# Interface mutations in a minibinder against ribonuclease VapC

An arginine on a loop of ribonuclease VapC, from the TACK group of archaea, meets a 64-residue minibinder through packing, hydrogen bonds and a salt bridge. All structures and binding outcomes here come from computation, not experiment.

Target sequence: MSVSVKVILDTSVIIEYINRAGKLHKQASAIFKALNEGRLRAAVPSPVLAETFYVAVRIYSSMGLPDPVERAEKLVNWIDKHPQVDVLRNFDLDLEAGKMKLKYGVSLTDCYVLAASKIHKAKAVFRKREKEMESIEDVLRKELEVIFLEDYF

Starting binder: MENYTEDEKRFLEKYGKAKDDESKLIYAYIILDIYQNKSNKTEDDKKLIALIKESLDQLPDFGQ

Co-folded model of the target and the binder:
């Protein structure tokens, strides 16, 4: 309670972290390095954790790695238990995510990241701009702080 | 400072323009990770790494 969250992590950031071949892996890795070293505190909305699980299963499977479900389970368990990461599960977040969906029309999981960013006054962190996010970025930045790892090229 | 390399000048410019201390910290961590993982670091790369570490030491801990 005495330490405030500074960043809200999107699924894409977590997935880029586990993908060593990703073009933005070093940028994602740096976020997790700051968390592991106790220099930064993050939050992850619980729907992002669910999305991370099934996306990670598909990625591990496509790489031909053994036990992709077990690997994905270990990943999301590690995030859930990480001392510098708060996994957010509450009604106020659900309601605000619904409001974000009505206002911006981006994916529901992105709406949870944006909602958490507003509630916690924390920077929303995404890997890169996708088509829907790009079209609303200027309006979004009037209300929220957003970071795209692709801008740190 | 007149004796900084071009990479150090670029870092200091973007670092100095960052909105707040947590933005400075995030930026510095990203640049540090990129350069620490370079193969065949030049002398200029080593100077930049040292500058970034010094800069991070001056920022608050946000993760306590």
């Amino acid at each position: 309670m005495s330490v405030s969250v500074k960043v809200i992590l999107d699924t894409s950031v977590i997935i880029e972290y586990i993908n060593r071949a990703g073009k933005l892996h070093k940028q994602a890795s740096a976020i997790f390095k700051a968390l592991n070293e106790g220099r930064l505190r993050a939050a992850v909305p619980s729907p992002v954790l669910a999305e991370t699980f099934y996306v990670a299963v598909r990625i591990y499977s496509s790489m031909g790695l053994p036990d992709p479900v077990e690997r994905a389970e270990k990943l999301v368990n590690w995030i859930d238990k990480h001392p510098q990461v708060d996994v957010l599960r509450n009604f106020d977040l659900d309601l605000e995510a619904g409001k974000m969906k009505l206002k911006y029309g981006v994916s529901l999981t992105d709406c949870y990241v944006l909602a958490a960013s507003k509630i916690h006054k924390a920077k929303a962190v995404f890997r890169k701009r996708e088509k829907e996010m790009e079209s609303i970025e200027d309006v979004l930045r009037k209300e929220l702080e957003v970071i795209f790892l692709e801008d740190y090229f | 400072m007149e004796n900084y390399t071009e990479d150090e000048k670029r870092f200091l410019e973007k670092y100095g323009k960052a909105k707040d201390d947590e933005s400075k910290l995030i930026y510095a961590y990203i640049i540090l990770d990129i350069y620490q993982n370079k193969s065949n670091k030049t002398e200029d790369d080593k100077k930049l790494i040292a500058l970034i570490k010094e800069s991070l030491d001056q920022l608050p801990d946000f993760g306590q």

That arginine, target R39, lies against L25 and Y29 of the binder's second helix, L56 of its third helix, and its C-terminal tail. The second helix also runs along the target helix spanning K26 to E37, while binder D20 and E22 pair with target K123. Each design is compared with the baseline, the best design up to that point.

## The binder's helices and terminal loops

The first design is D33E/F62V. Binder D33 rests on target A30, and F62 lies against target K6 while its backbone bonds to that of R39. The design outperforms the starting binder by a wide margin in silico and becomes the baseline. E33 now also reaches target K26 and S29, V62 adds target L40, and the first helix engages target Y152 and F153, although some polar contacts elsewhere disappear. Glutamate's longer reach may help, but neither mutation is tested alone.

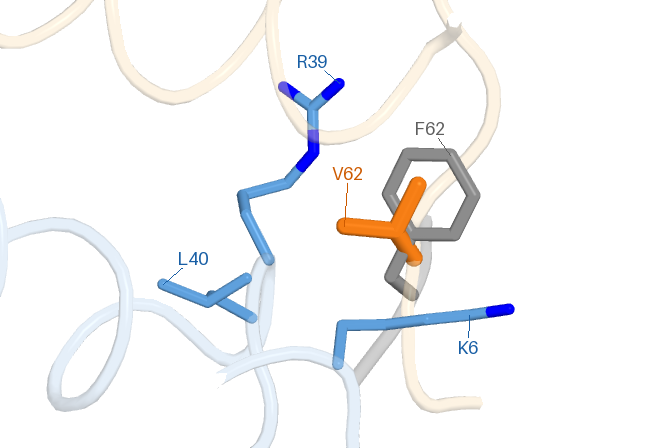
F62V beside target K6, R39 and L40, with the old side chain gray, the new one orange and target residues blue. Only one of the repeated predictions is pictured each time, with dashes for its possible hydrogen bonds; the discussion ignores those that don't recur across predictions.

In F11Y/I34V, the original binder residues lie against target Y152 and K26, respectively. The predicted effect is negative, and the baseline stays. Y11 hydrogen-bonds to the backbone of target Y152, while the shorter V34 only grazes K26. The new bond may not repay the lost packing.

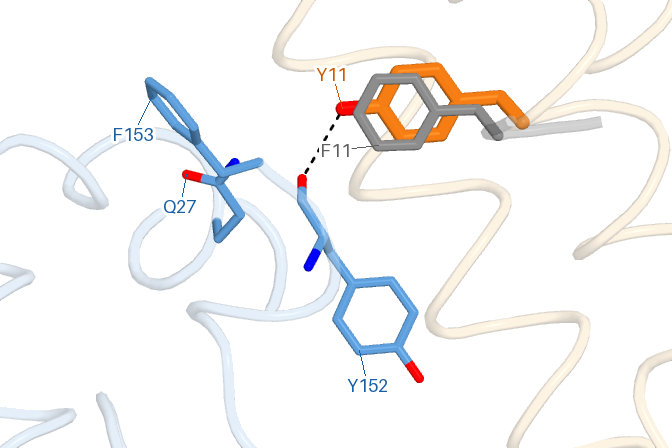
F11Y near target Q27, Y152 and F153.

L25Y/Y29F alters binder L25, which touches target R39, and Y29, which sits among target A30, K33, A34 and R39 and hydrogen-bonds to E37. The design scores far below the baseline. It cannot be placed reliably on the target; crowding at position 25 and loss of the tyrosine hydroxyl at 29 are both plausible causes.

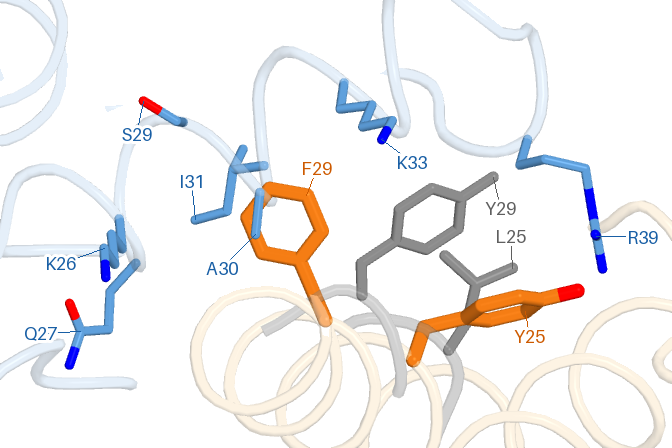
L25Y/Y29F laid onto the earlier pose, with target residues including A30, K33 and R39.

N3G removes a side chain near the binder's N-terminus that has no stable contact with the target. The predicted effect is about neutral, and N3 is retained. Glycine makes no lasting contact either, as suits a position outside the interface.

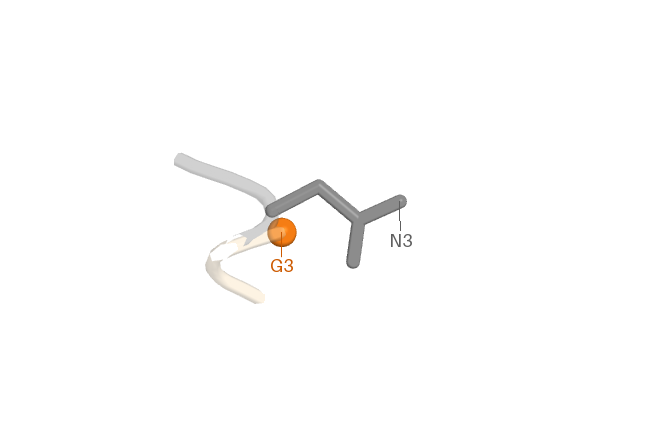
N3G, with no target residue close enough to be drawn.

R10K/V62F changes binder R10, which hydrogen-bonds to the backbone of target F153, and V62, which touches target K6 and L40. The modelled interaction gets stronger, and both mutations enter the baseline. K10 has no steady partner, while the restored F62 keeps valine's contacts. Nearby, binder L25 gains target L40, and P60 and D61 engage R39 more closely. The larger ring may seat the tail better, though its share cannot be separated from that of K10.

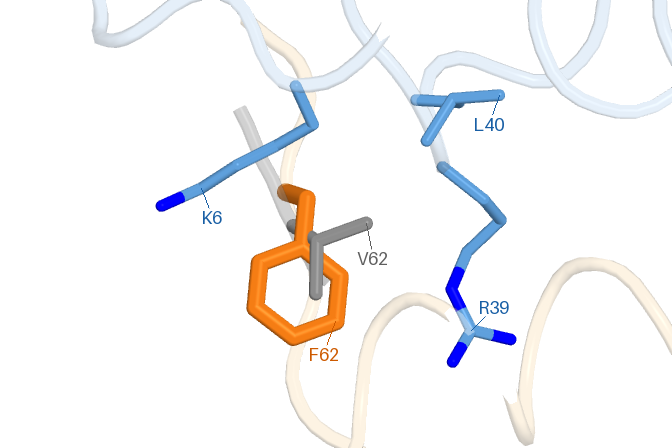
V62F beside target K6, R39 and L40.

## Around target K123 and R39

D20W/L56M replaces binder D20, which forms a salt bridge with target K123 near the like-charged E145, and L56, whose backbone bonds to target R39. The pair is expected to reduce affinity sharply and is not kept. W20 finds no stable contact, and although M56 preserves the backbone bond, the recently gained contacts of binder L25, P60 and D61 vanish. Both the lost charge pair and a looser tail may contribute.

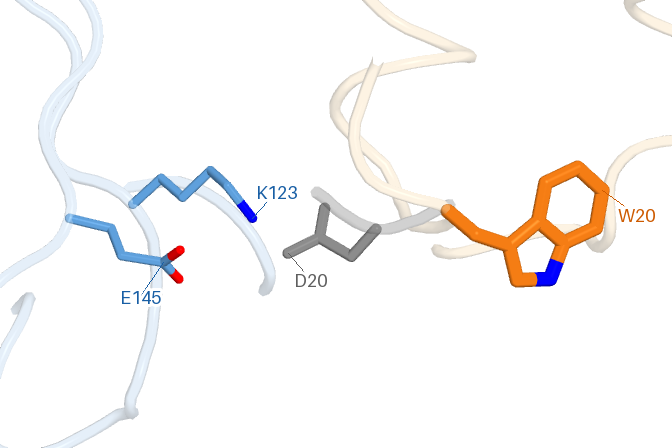
D20W near target K123 and E145.

Both sites in L56A/D61L face target R39: binder L56 through its backbone, and D61 through packing and a salt bridge. This design underperforms heavily in silico and yields no dependable pose. Leucine cannot balance the arginine's charge, and alanine may give the tail less support.

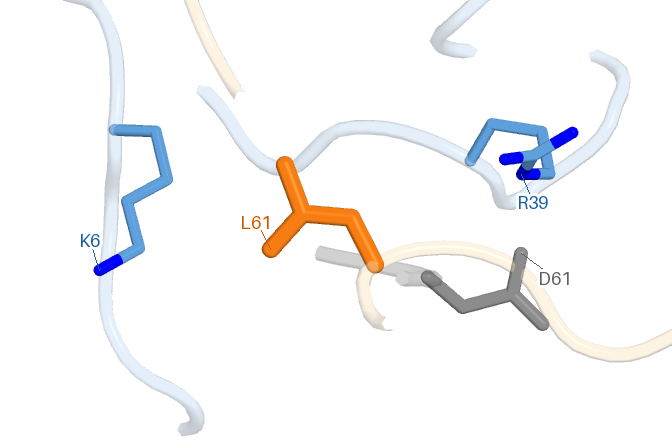
D61L laid onto the earlier pose, beside target K6 and R39.

K14E/L25K reverses the charge of binder K14, which only brushes target D151, and adds a charge in place of L25, which lies on target R39 and L40. The predicted effect is strongly negative. No clear binding mode emerges, possibly because lysine is poorly suited to a nonpolar contact beside an arginine, although E14 may share responsibility.

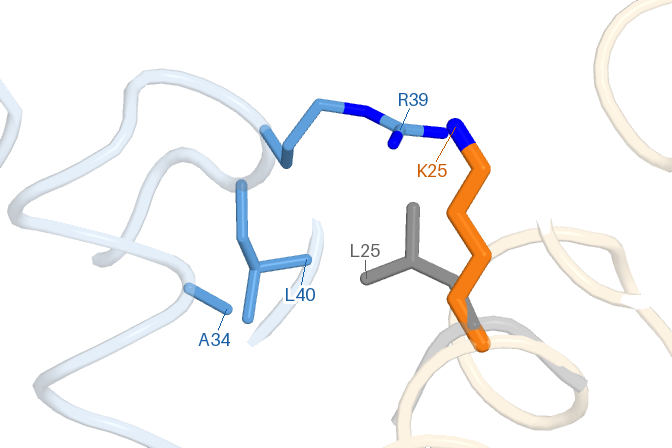
L25K laid onto the earlier pose, with target A34, R39 and L40.

## Along the target helix and its flanks

Y29K acts alone on the binder tyrosine that spans the target surface from A30 to R39 and bonds to E37. The modelled interaction gets much weaker, and the binder's placement becomes uncertain. Lysine could in principle pair with target E37, but it lacks the ring's broad packing face and may be repelled by target K33 and R39.

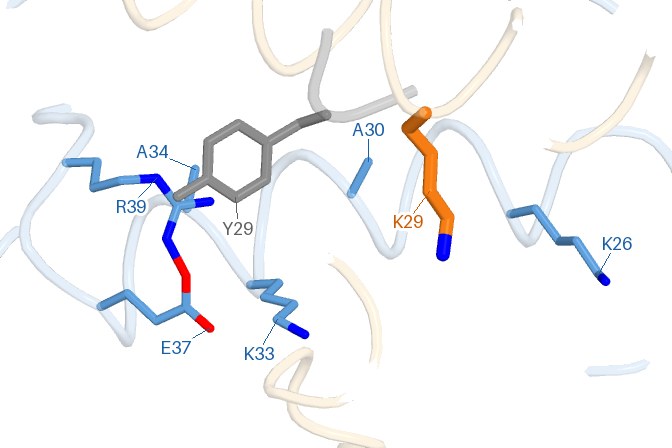
Y29K with target K26, A30, K33, A34, E37 and R39.

E2K/E33D changes binder E2, which has no steady target contact, and E33, which touches target K26, S29 and A30. It scores far below the baseline. K2 remains uninvolved, while D33 reaches only A30. Together with the first design, this suggests that glutamate's extra methylene matters, although an effect of K2 is not excluded.

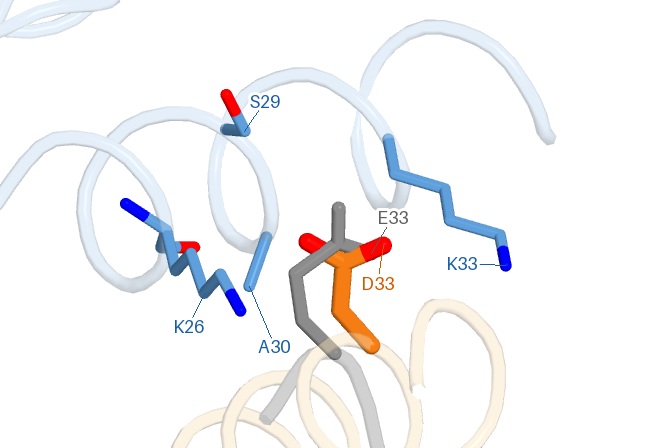
E33D beside target K26, S29, A30 and K33.

L25H/L56A replaces the binder leucine lying on target R39 and L40 and the one whose backbone bonds to R39. A large reduction in affinity is expected, and no trustworthy pose results. The polar histidine ring may fit poorly, but L56->A also appears in an earlier unfavorable design, so either could be responsible.

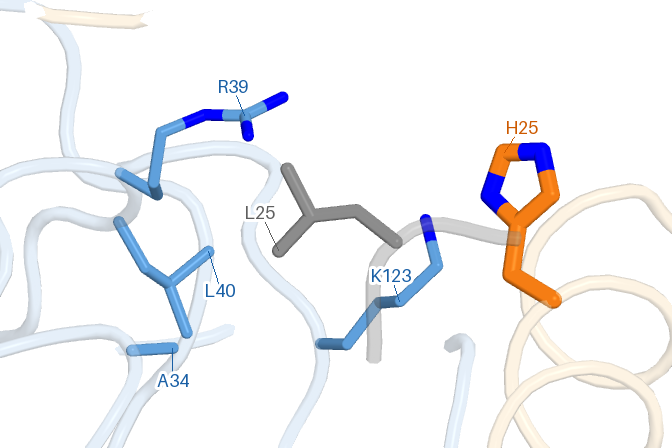
L25H laid onto the earlier pose, with target A34, R39, L40 and K123.

N37T changes a residue of the binder's second helix that has no persistent target partner. It outperforms the baseline in silico and is carried forward. T37 hydrogen-bonds to target K26, suggesting that its hydroxyl is better placed than the asparagine amide to secure this end of the helix.

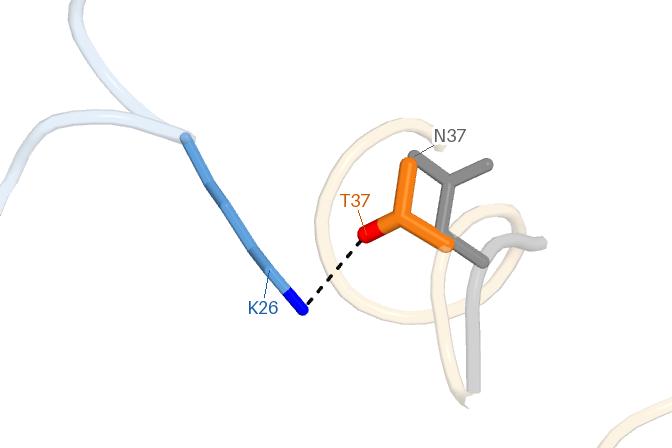
N37T beside target K26.

In I26Y/P60E, the original binder I26 lightly contacts target V7, I31, L40, K123 and I147, and the P60 backbone bonds to target R39. The predicted effect is negative and large, with no reliable arrangement of the complex. Tyrosine may be too bulky for this mostly nonpolar patch, and losing proline may make the tail more flexible.

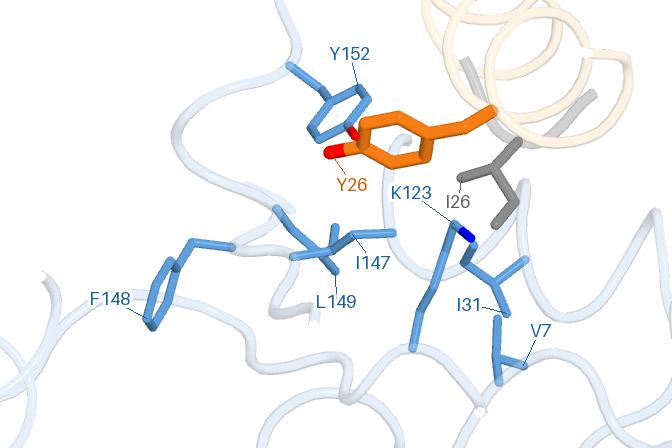
I26Y laid onto the earlier pose, with target residues including V7, I31, K123 and I147.

L25Y/E33D combines mutations seen earlier. In the current baseline, binder L25 touches target R39 and L40, while E33 lies on target K26 and A30 and forms a salt bridge with target K33. The design underperforms severely in silico. Its pose is unresolved, but an oversized ring and a shortened acid would each fit the earlier results.

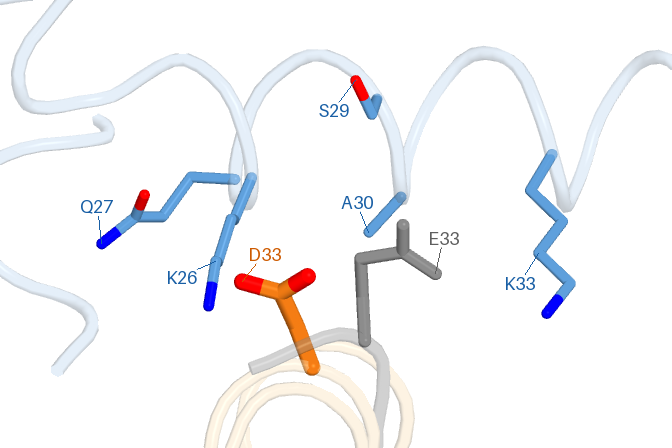
E33D laid onto the earlier pose, with target K26, Q27, S29, A30 and K33.

## Contacts with target K26 and R39

L25T/T37E changes binder L25, on target R39 and L40, and T37, bonded to target K26. The modelled interaction weakens greatly. T25 scarcely reaches R39, and E37 holds no steady contact despite a charge complementary to K26. These losses apparently outweigh added packing by binder Y29 and a new backbone bond between binder G63 and target G38.

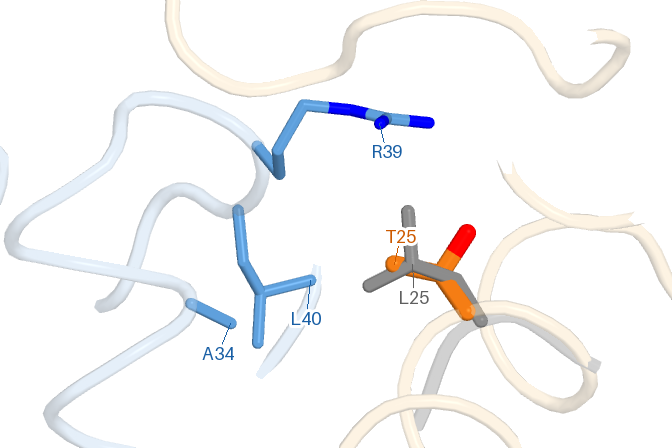
L25T beside target A34, R39 and L40.

L56D puts an acid in place of the binder leucine whose backbone bonds to target R39. The design scores far below the baseline and is set aside. D56 does form a salt bridge with R39, but the binder shifts: L59 and F62 lose their backbone bonds to R39, and F62 leaves target K6. The new charge pair seems to come at the expense of the tail's wider network.

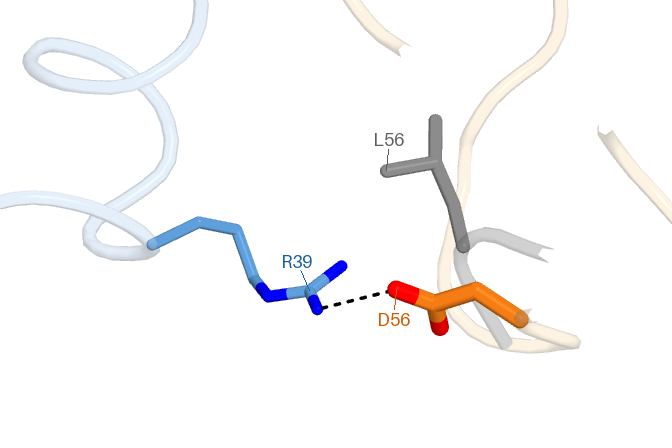
L56D beside target R39.

## The complete interface

The best design overall is R10K/D33E/N37T relative to the start, with position 62 returned to phenylalanine. It scores far above the starting binder, and its interface is predicted with confidence.

Final binder: MENYTEDEKKFLEKYGKAKDDESKLIYAYIILEIYQTKSNKTEDDKKLIALIKESLDQLPDFGQ

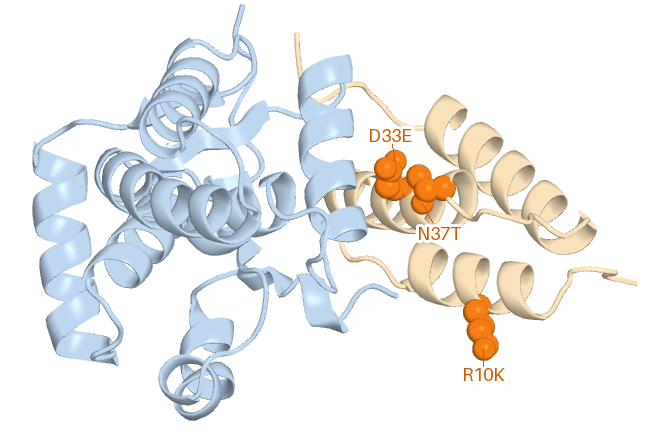
The final complex, with the target pale blue, the binder pale orange and side chains that differ from the start as orange spheres.

The predictions favor a binder that surrounds target R39 while following the adjacent helix. Around the arginine, they favor leucines at binder positions 25 and 56, an acid at 61, and a tail whose backbone is placed for hydrogen bonding, here with P60 and F62. Along the helix, they favor tyrosine at binder position 29, glutamate's reach at 33, and a small hydroxyl side chain at 37 for target K26. Acids at binder positions 20 and 22 complement target K123.

The predictions disfavor lysine at binder position 29 and aspartate at 56, each tested alone. Paired mutations also argue, less directly, against polar or aromatic replacements at 25, extra bulk at 26, a shorter acid at 33, and removal of the acids at 20 and 61. A new salt bridge is not expected to help if it displaces the backbone contacts around target R39.